Target, a glutaredoxin domain-containing protein from Pseudomonadota: MPIKRQKNQTLKRQLQLIKYTIYSKKNCSYCDRAAALLDNMDMSFEIKKIDEDINLYKEMQEKAPLMKTLPVILKNNELIGGFHDLVTSLDS

Starting nanobody: QVQLVESGGGLVRTGGSLRLSCAASGSTLIIKSAKWYRQAPGLQREWIATIRRDGPPNYASSVEGRFTGSRENEETVYLYLNNLEPEDTAVYYCEVRFDRPRLKYWGQGTQVTVSS

This is the structural model for those sequences.
């Protein structure tokens, strides 16, 4: 039996492992735009609200020590930058 | 012709709960995903939640932790609204995408009004 179905299932699982993290706060329009953009691209993400949890703020600072603005966006725990960096990374 | 019907809106007090439903009628197609939006008077439409047949849901920051989407069956999706606040007052819309054909449908919306 050909294993065509198993290859497709493996690739589908690999794509489903891509996960974004959005460090956000209340009243952050670019944070909301990032979430909406990722949702429109069918990407999985979680939101970490740094204004509600100081440990999340510290976590963000460890991941992105040079960033001064929100959102701060990770792809599979690797920093990609802010909103415009996200747009550029998806425009390939 | 496929018609999409949102329902379950109403008037509730702050802290209350509602269950919105999104049902496709006149179709034997399977809902692949349902996206929930809302629009308050004078504001732009806001995406708030996406429920997928084959994948995790996504939520906007403003509703995460308070709103929960679920799929009742292949033709109906729910959005549970908990701990409602006056800022949640809006007309809620459901946009569905079917597996085939790849078309999008909007309903007429259902009004949610949250009083203090």
């Amino acid at each position: 039996m050909p294993i065509k179905r198993q290859k497709n299932q493996t690739l589908k699982r690999q794509l489903q492992l891509i996960k974004y993290t959005i460090y956000s706060k209340k009243n952050c329009s670019y944070c909301d735009r990032a979430a909406a953009l990722l949702d429109n691209m069918d990407m999985s993400f979680e939101i970490k609200k740094i204004d509600e949890d100081i440990n999340l703020y510290k976590e963000m600072q460890e991941k992105a020590p040079l960033m001064k603005t929100l959102p701060v966006i990770l792809k599979n725990n690797e920093l990609i930058g802010g909103f415009h960096d996200l747009v550029t990374s998806l425009d390939s | 012709q496929v018609q999409l019907v949102e329902s379950g809106g109403g008037l509730v007090r702050t802290g209350g709960s509602l269950r919105l439903s999104c049902a496709a009628s006149g179709s034997t197609l399977i809902i692949k995903s349902a996206k929930w939006y809302r629009q308050a008077p004078g504001l732009q439409r806001e995406w708030i939640a996406t429920i997928r047949r084959d994948g995790p849901p996504n939520y906007a920051s403003s509703v995460e932790g308070r709103f929960t989407g679920s799929r009742e069956n292949e033709e109906t999706v729910y959005l549970y609204l908990n701990n409602l606040e006056p800022e949640d007052t809006a007309v809620y819309y459901c946009e569905v995408r079917f597996d085939r054909p790849r078309l999008k449908y909007w309903g007429q919306g259902t009004q949610v009004t949250v009083s203090s």

The site spans a target helix bearing Ala35, Ala36 and Asp39, a loop with Asp42 and Ser44, and a strand with Phe45 and Ile47. At the start, binder residues Lys35, Trp47, Thr50, Arg52 and Asn58 converge on the acidic Asp39. Numbering runs sequentially along each chain, without an antibody scheme, and every mutation is in the binder. All structures and binding changes here come from computation, with no laboratory measurement.

What does N58Y, in CDR2, do to the starting design?

Prediction: The effect is negative. Asn58 hydrogen-bonds to the target's Asp39 and Met43 backbone and rests against Phe45. With tyrosine, no reliable binding position emerges, perhaps because the ring is too bulky.

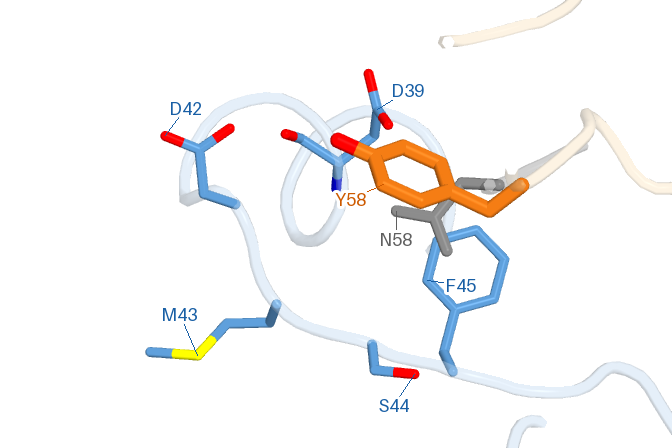
N58Y overlaid on the earlier pose near Asp39, Met43 and Phe45, with the old side chain gray, the new one orange and target residues blue. In every panel, a dashed line is a polar contact in that particular model; the text goes by what most predictions agree on, which may be fewer bonds.

How does K35T in CDR1 fare alongside V50's introduction in CDR2, the mutation T50V?

Prediction: The pair is computed to be favorable and becomes the working design. Thr35 replaces a salt bridge to target Asp39 with a hydrogen bond and packing, while Val50 keeps threonine's packing there without its hydrogen bond. The nanobody also docks differently, so these local exchanges may not explain the gain.

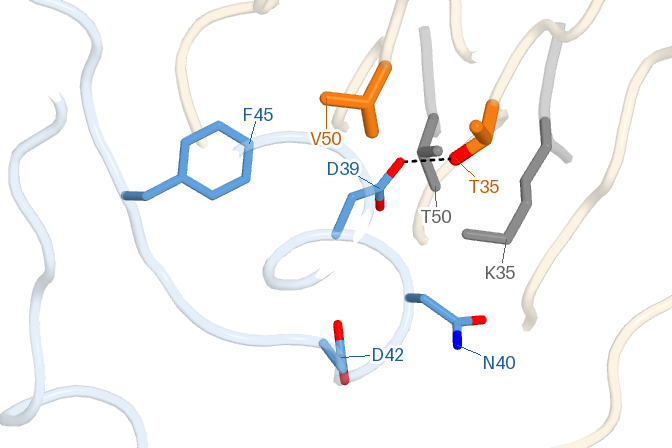
K35T and T50V beside target Asp39 and Phe45.

What happens with R97D and R100L in CDR3?

Prediction: The effect is strongly negative, and the complex becomes uncertain. Arg97 forms a salt bridge with target Asp39 and bonds to its backbone, whereas Arg100 has no lasting contact. An aspartate facing Asp39 would plausibly be repelled, though neither mutation is tested alone.

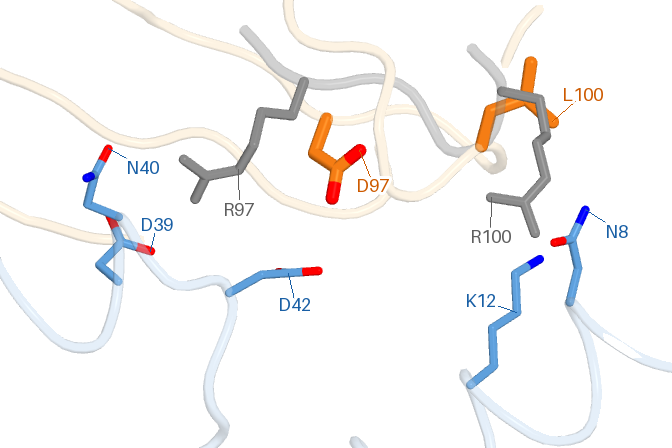
R97D and R100L with target Asp39, Asn40 and Asp42.

And R100G with R102M, also in CDR3?

Prediction: The effect is neutral, so the working design stays. Neither position holds onto the target before or after. The pose shifts, bringing binder Glu46 and Glu64 near the like-charged target residues Asp32 and Glu52.

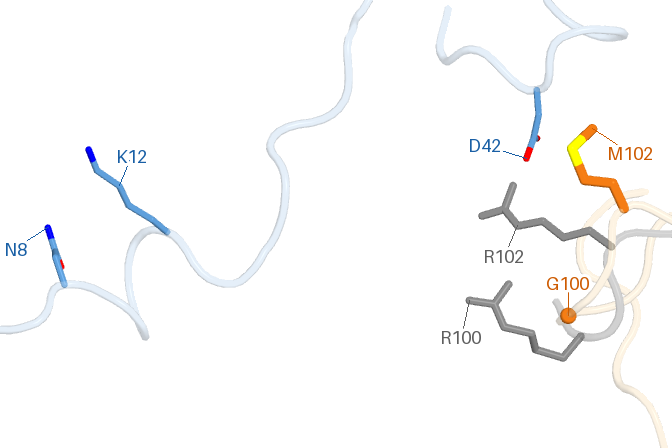
R100G and R102M with target Asn8, Lys12 and Asp42.

What comes of pairing T35S with V50I?

Prediction: This mutant is computed to be unfavorable. Ser35 keeps the hydrogen bond to target Asp39 but loses threonine's packing, and Ile50 only grazes Asp39 and Phe45. A looser fit may outweigh the bond that binder Arg52 gains to the Phe45 backbone as the pose moves.

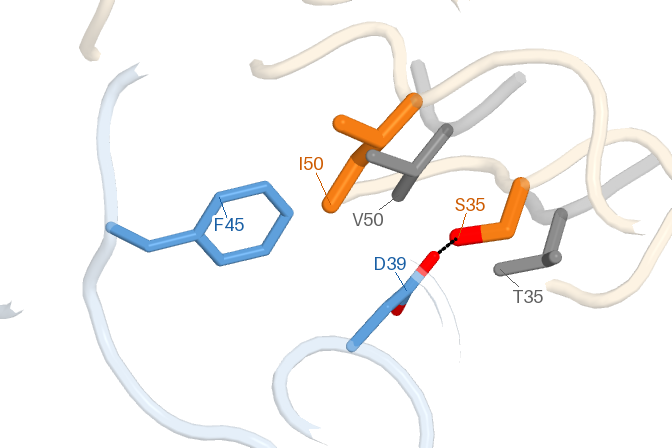
T35S and V50I beside target Asp39 and Phe45.

How does the design respond to R52S in CDR2?

Prediction: The effect is sharply negative. Arg52 merely brushes target Phe45 in the working design, yet serine leaves no dependable pose. That light contact does not explain the loss; arginine's positive charge may matter near this acidic surface.

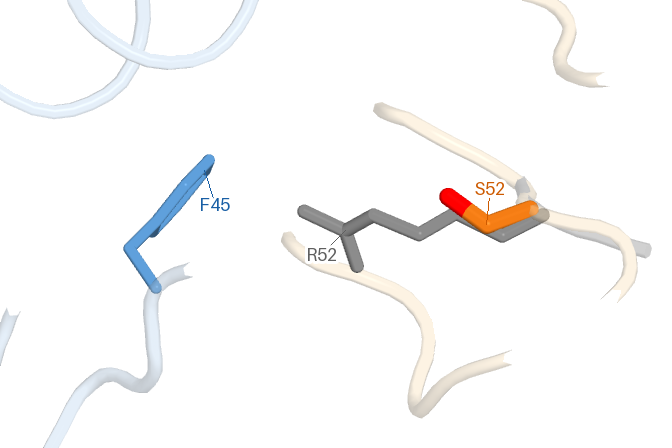
R52S overlaid on the earlier pose near target Phe45.

What about N58F?

Prediction: It is computed to be highly unfavorable. Asn58 now lies against target Phe45 and Ile47. Phenylalanine might seem suited to these hydrophobic neighbors, but like tyrosine it yields no settled complex, suggesting too little room for a ring.

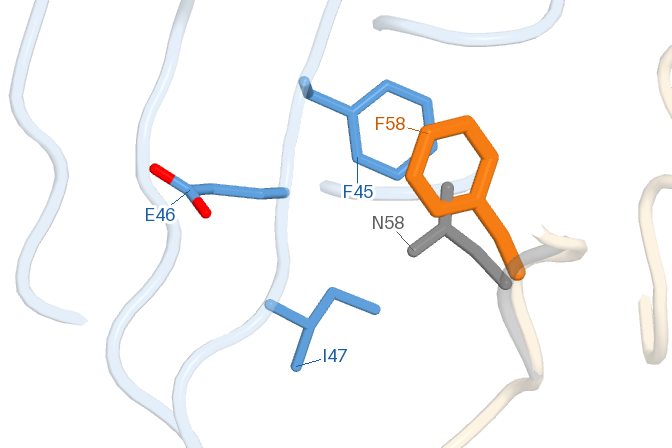
N58F overlaid on the earlier pose near target Phe45, Glu46 and Ile47.

Where do T35N and R52M lead?

Prediction: Their joint effect is strongly negative, with no convincing pose. The mutant replaces the threonine fitted against target Asp39 and removes the charge at position 52. Either could be responsible.

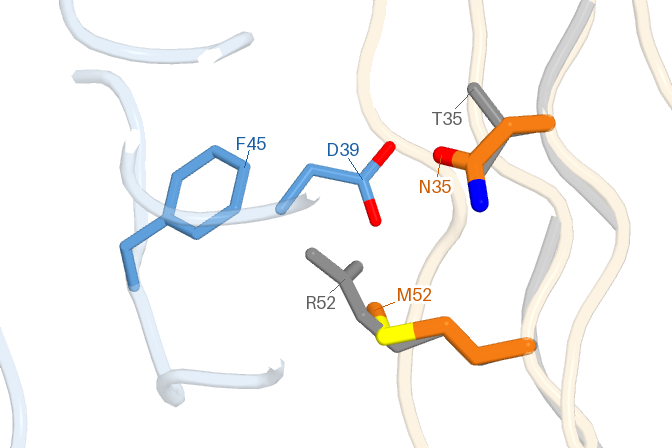
T35N and R52M overlaid on the earlier pose near target Asp39 and Phe45.

What follows from N58K with R97H?

Prediction: The combination is computed to be very unfavorable, and its placement is uncertain. Lysine puts a long, charged chain where Asn58 meets target Phe45 and Ile47. Histidine, shorter and mostly neutral, is unlikely to reproduce Arg97's salt bridge to Asp39.

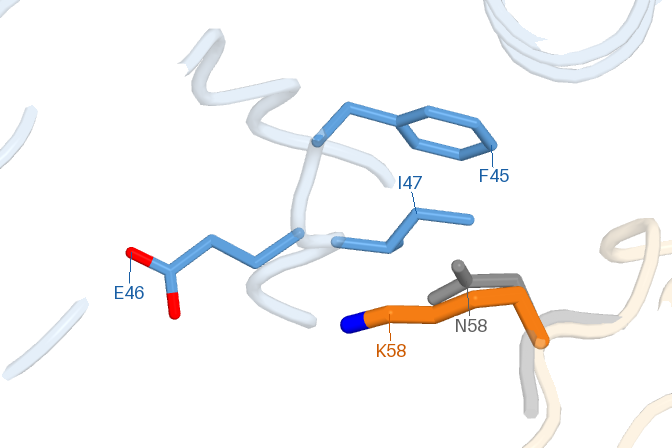
N58K overlaid on the earlier pose near target Phe45, Glu46 and Ile47.

How do R52K and R102T compare with the working design?

Prediction: The effect is negligible, and neither is kept. In a shifted pose, Lys52 skims target Met43 and Ser44 instead of Phe45, Thr102 stays clear of the target, and binder Asn58 bonds to the Phe45 backbone. That lysine is tolerated where serine is not supports a role for positive charge at 52.

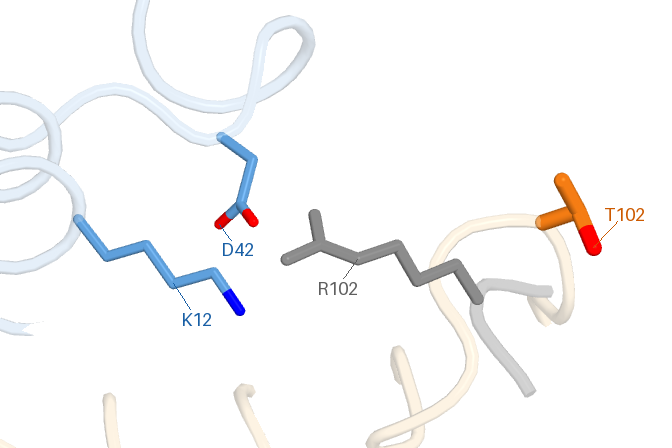
R102T with target Lys12 and Asp42.

What is the result of R52Y plus D99S in CDR3?

Prediction: A large negative effect is computed, and no clear pose remains. Asp99 has no persistent target contact, so suspicion falls on replacing the charged Arg52 beside target Phe45, although the pairing prevents a firm assignment.

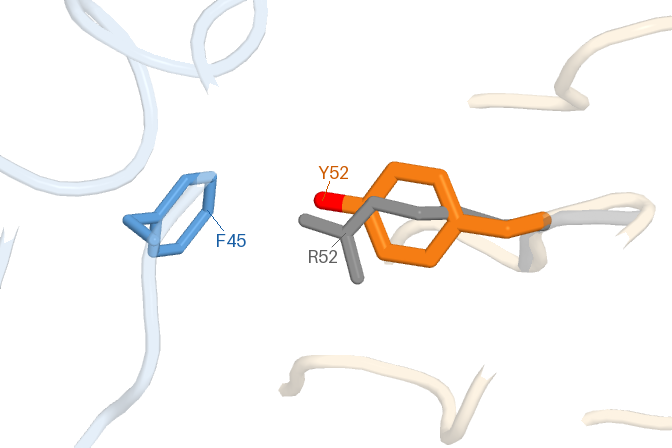
R52Y overlaid on the earlier pose near target Phe45.

What if K32E in CDR1 accompanies V50T?

Prediction: The mutant is computed to be strongly unfavorable and cannot be placed with confidence. Lys32 forms a salt bridge with target Asp42, which glutamate would probably repel. Threonine also restores a polar group where Val50 presses on Asp39, and the two effects cannot be separated.

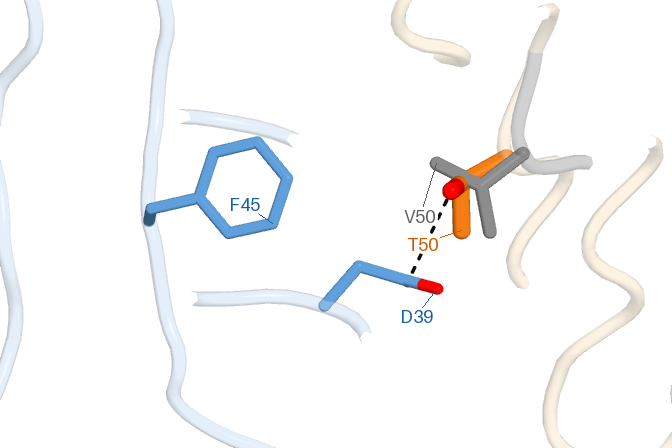
V50T beside target Asp39 and Phe45.

What does T35R do on its own?

Prediction: The effect is positive, and Arg35 joins the working design. Threonine's hydrogen bond and packing give way to a salt bridge with target Asp39, a natural partner for arginine's guanidinium group. As the pose adjusts, binder Arg97 loses its own bridge to Asp39, while binder Glu64 gains one to target Lys49.

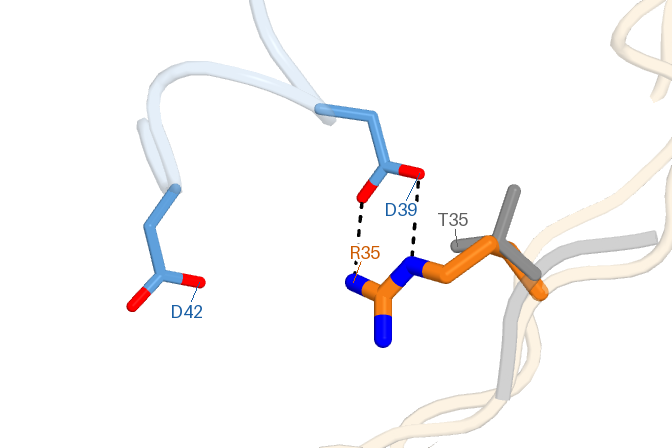
T35R beside target Asp39 and Asp42.

How do I30T in CDR1 and G55E in CDR2 turn out?

Prediction: Together they are computed to be favorable, and both carry forward. Gly55 has no stable contact, but glutamate reaches target Ser44, packing against it and forming a hydrogen bond. Binder Asn58 also gains a bond to the Phe45 backbone. Position 30 stays off the target, so Glu55 is the likelier contributor, though it is not tested separately.

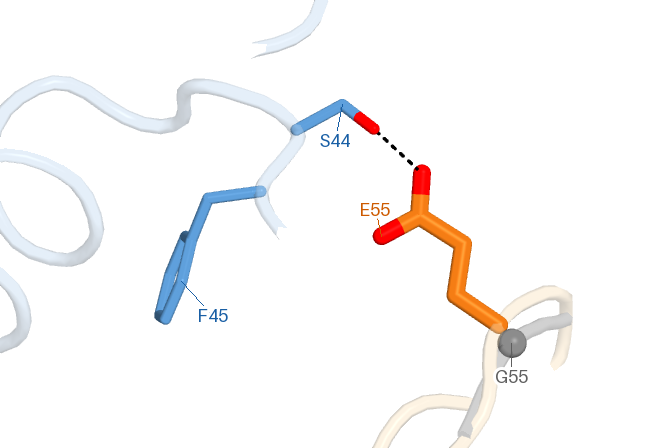
G55E beside target Ser44 and Phe45.

What is the effect of R102D?

Prediction: It is essentially neutral, leaving the working design unchanged. Neither arginine nor aspartate engages the target here, which probably explains why even a charge reversal matters little.

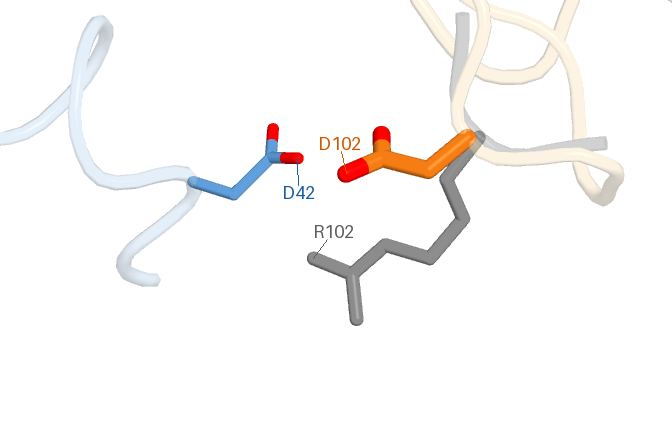
R102D with target Asp42.

And N58T?

Prediction: The mutation is computed to be unfavorable. Threonine still sits against target Phe45 and Ile47 but lacks asparagine's hydrogen bond to the Phe45 backbone, and binder Glu55 stops packing on Ser44. The amide seems to offer a reach that threonine's hydroxyl cannot match.

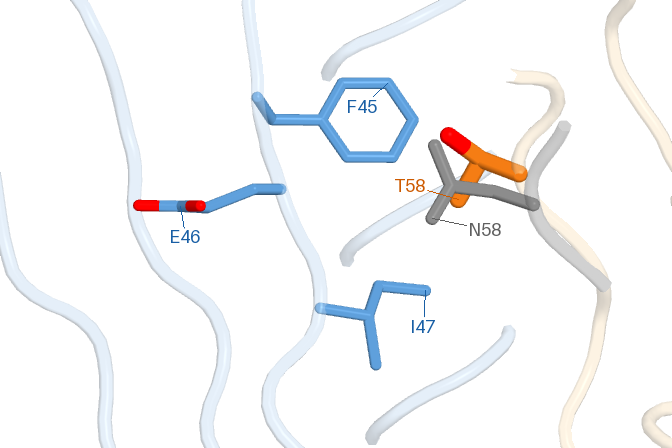
N58T beside target Phe45, Glu46 and Ile47.

How does R35Y fare with Y59H in CDR2?

Prediction: The effect is heavily negative, with no trustworthy pose. Tyrosine cannot supply Arg35's salt bridge to target Asp39. Tyr59 only lightly touches Ile47, making the lost charge the more plausible cause, though both change at once.

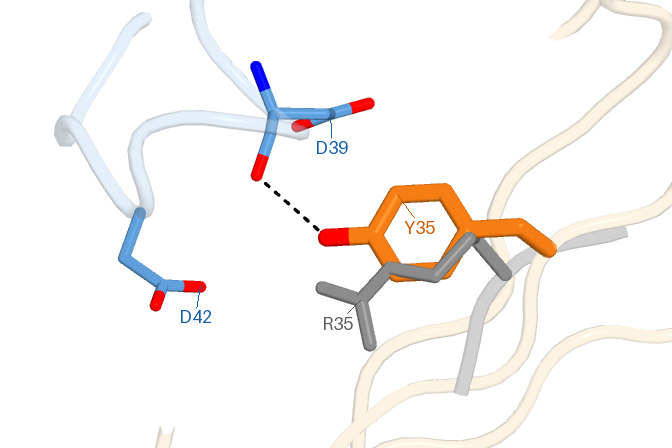
R35Y beside target Asp39 and Asp42.

What happens when R35M is combined with R52F?

Prediction: This pair is computed to be very unfavorable, and the docking becomes unreliable. Arg35 pairs with target Asp39, and Arg52 now bonds to the Phe45 backbone. The hydrophobic replacements can offer neither side-chain interaction.

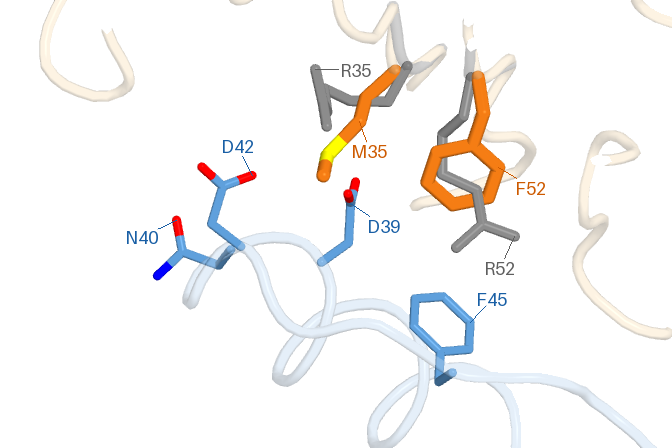
R35M and R52F overlaid on the earlier pose near target Asp39, Asp42 and Phe45.

What do R102N and K104L do in CDR3?

Prediction: The effect is negative, so neither is retained. Leucine loses Lys104's hydrogen bond to target Asn40, and binder Arg97 gives up its bond to the Asp39 backbone while gaining packing on Asp42. Position 102 remains out of contact and tolerates other substitutions, which points toward K104L.

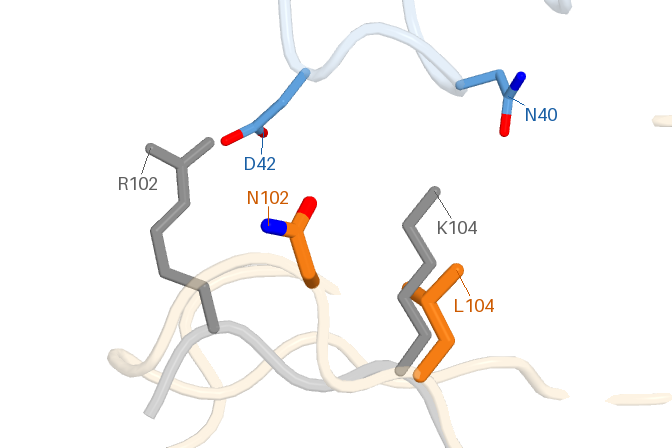
R102N and K104L with target Asn40 and Asp42.

The best design overall carries I30T, K35R (by way of threonine), T50V and G55E. It is predicted to be far better than the start, with moderate confidence in the modelled interface.

Final sequence: QVQLVESGGGLVRTGGSLRLSCAASGSTLTIKSARWYRQAPGLQREWIAVIRRDEPPNYASSVEGRFTGSRENEETVYLYLNNLEPEDTAVYYCEVRFDRPRLKYWGQGTQVTVSS

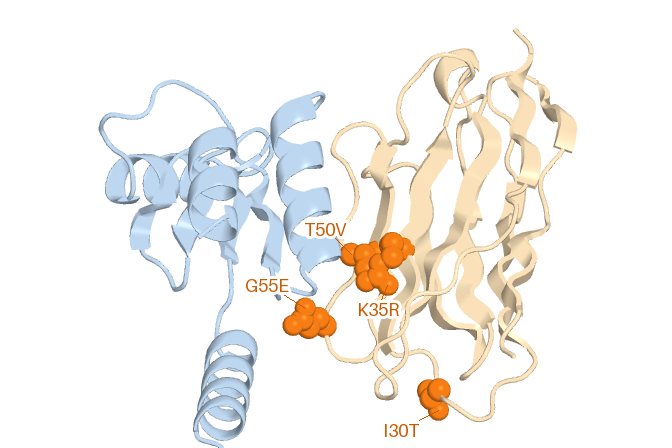
The final complex, with the target pale blue, the binder pale orange and side chains that differ from the start as orange spheres.

What, then, does this target want from a binder?

The predictions favor positive charge facing the target's Asp39 and Asp42, supplied by binder Arg35 and Arg97, with Lys104 donating a hydrogen bond to Asn40. Binder Trp47 covers target Ala35, Ala36 and Phe45 and bonds to Asp39, against which the compact Val50 also packs. Along the target's loop and strand, the models favor hydrogen-bonding side chains: Glu55 for Ser44, and Asn58 and Arg52 for the Phe45 backbone, with lysine apparently tolerated at 52. The binder's framework extends the interface, Ser61 bonding to target Asp32 and the Asn27 and Cys28 backbone, and Glu64 pairing with Lys49.

The predictions argue against aromatic rings at binder position 58 and uncharged residues at 52. On the weaker evidence of paired mutations, they also discourage acids at 32 or 97 and hydrophobic replacements at 35 or 104. Position 102, and probably 100, appears free to vary, with little predicted gain.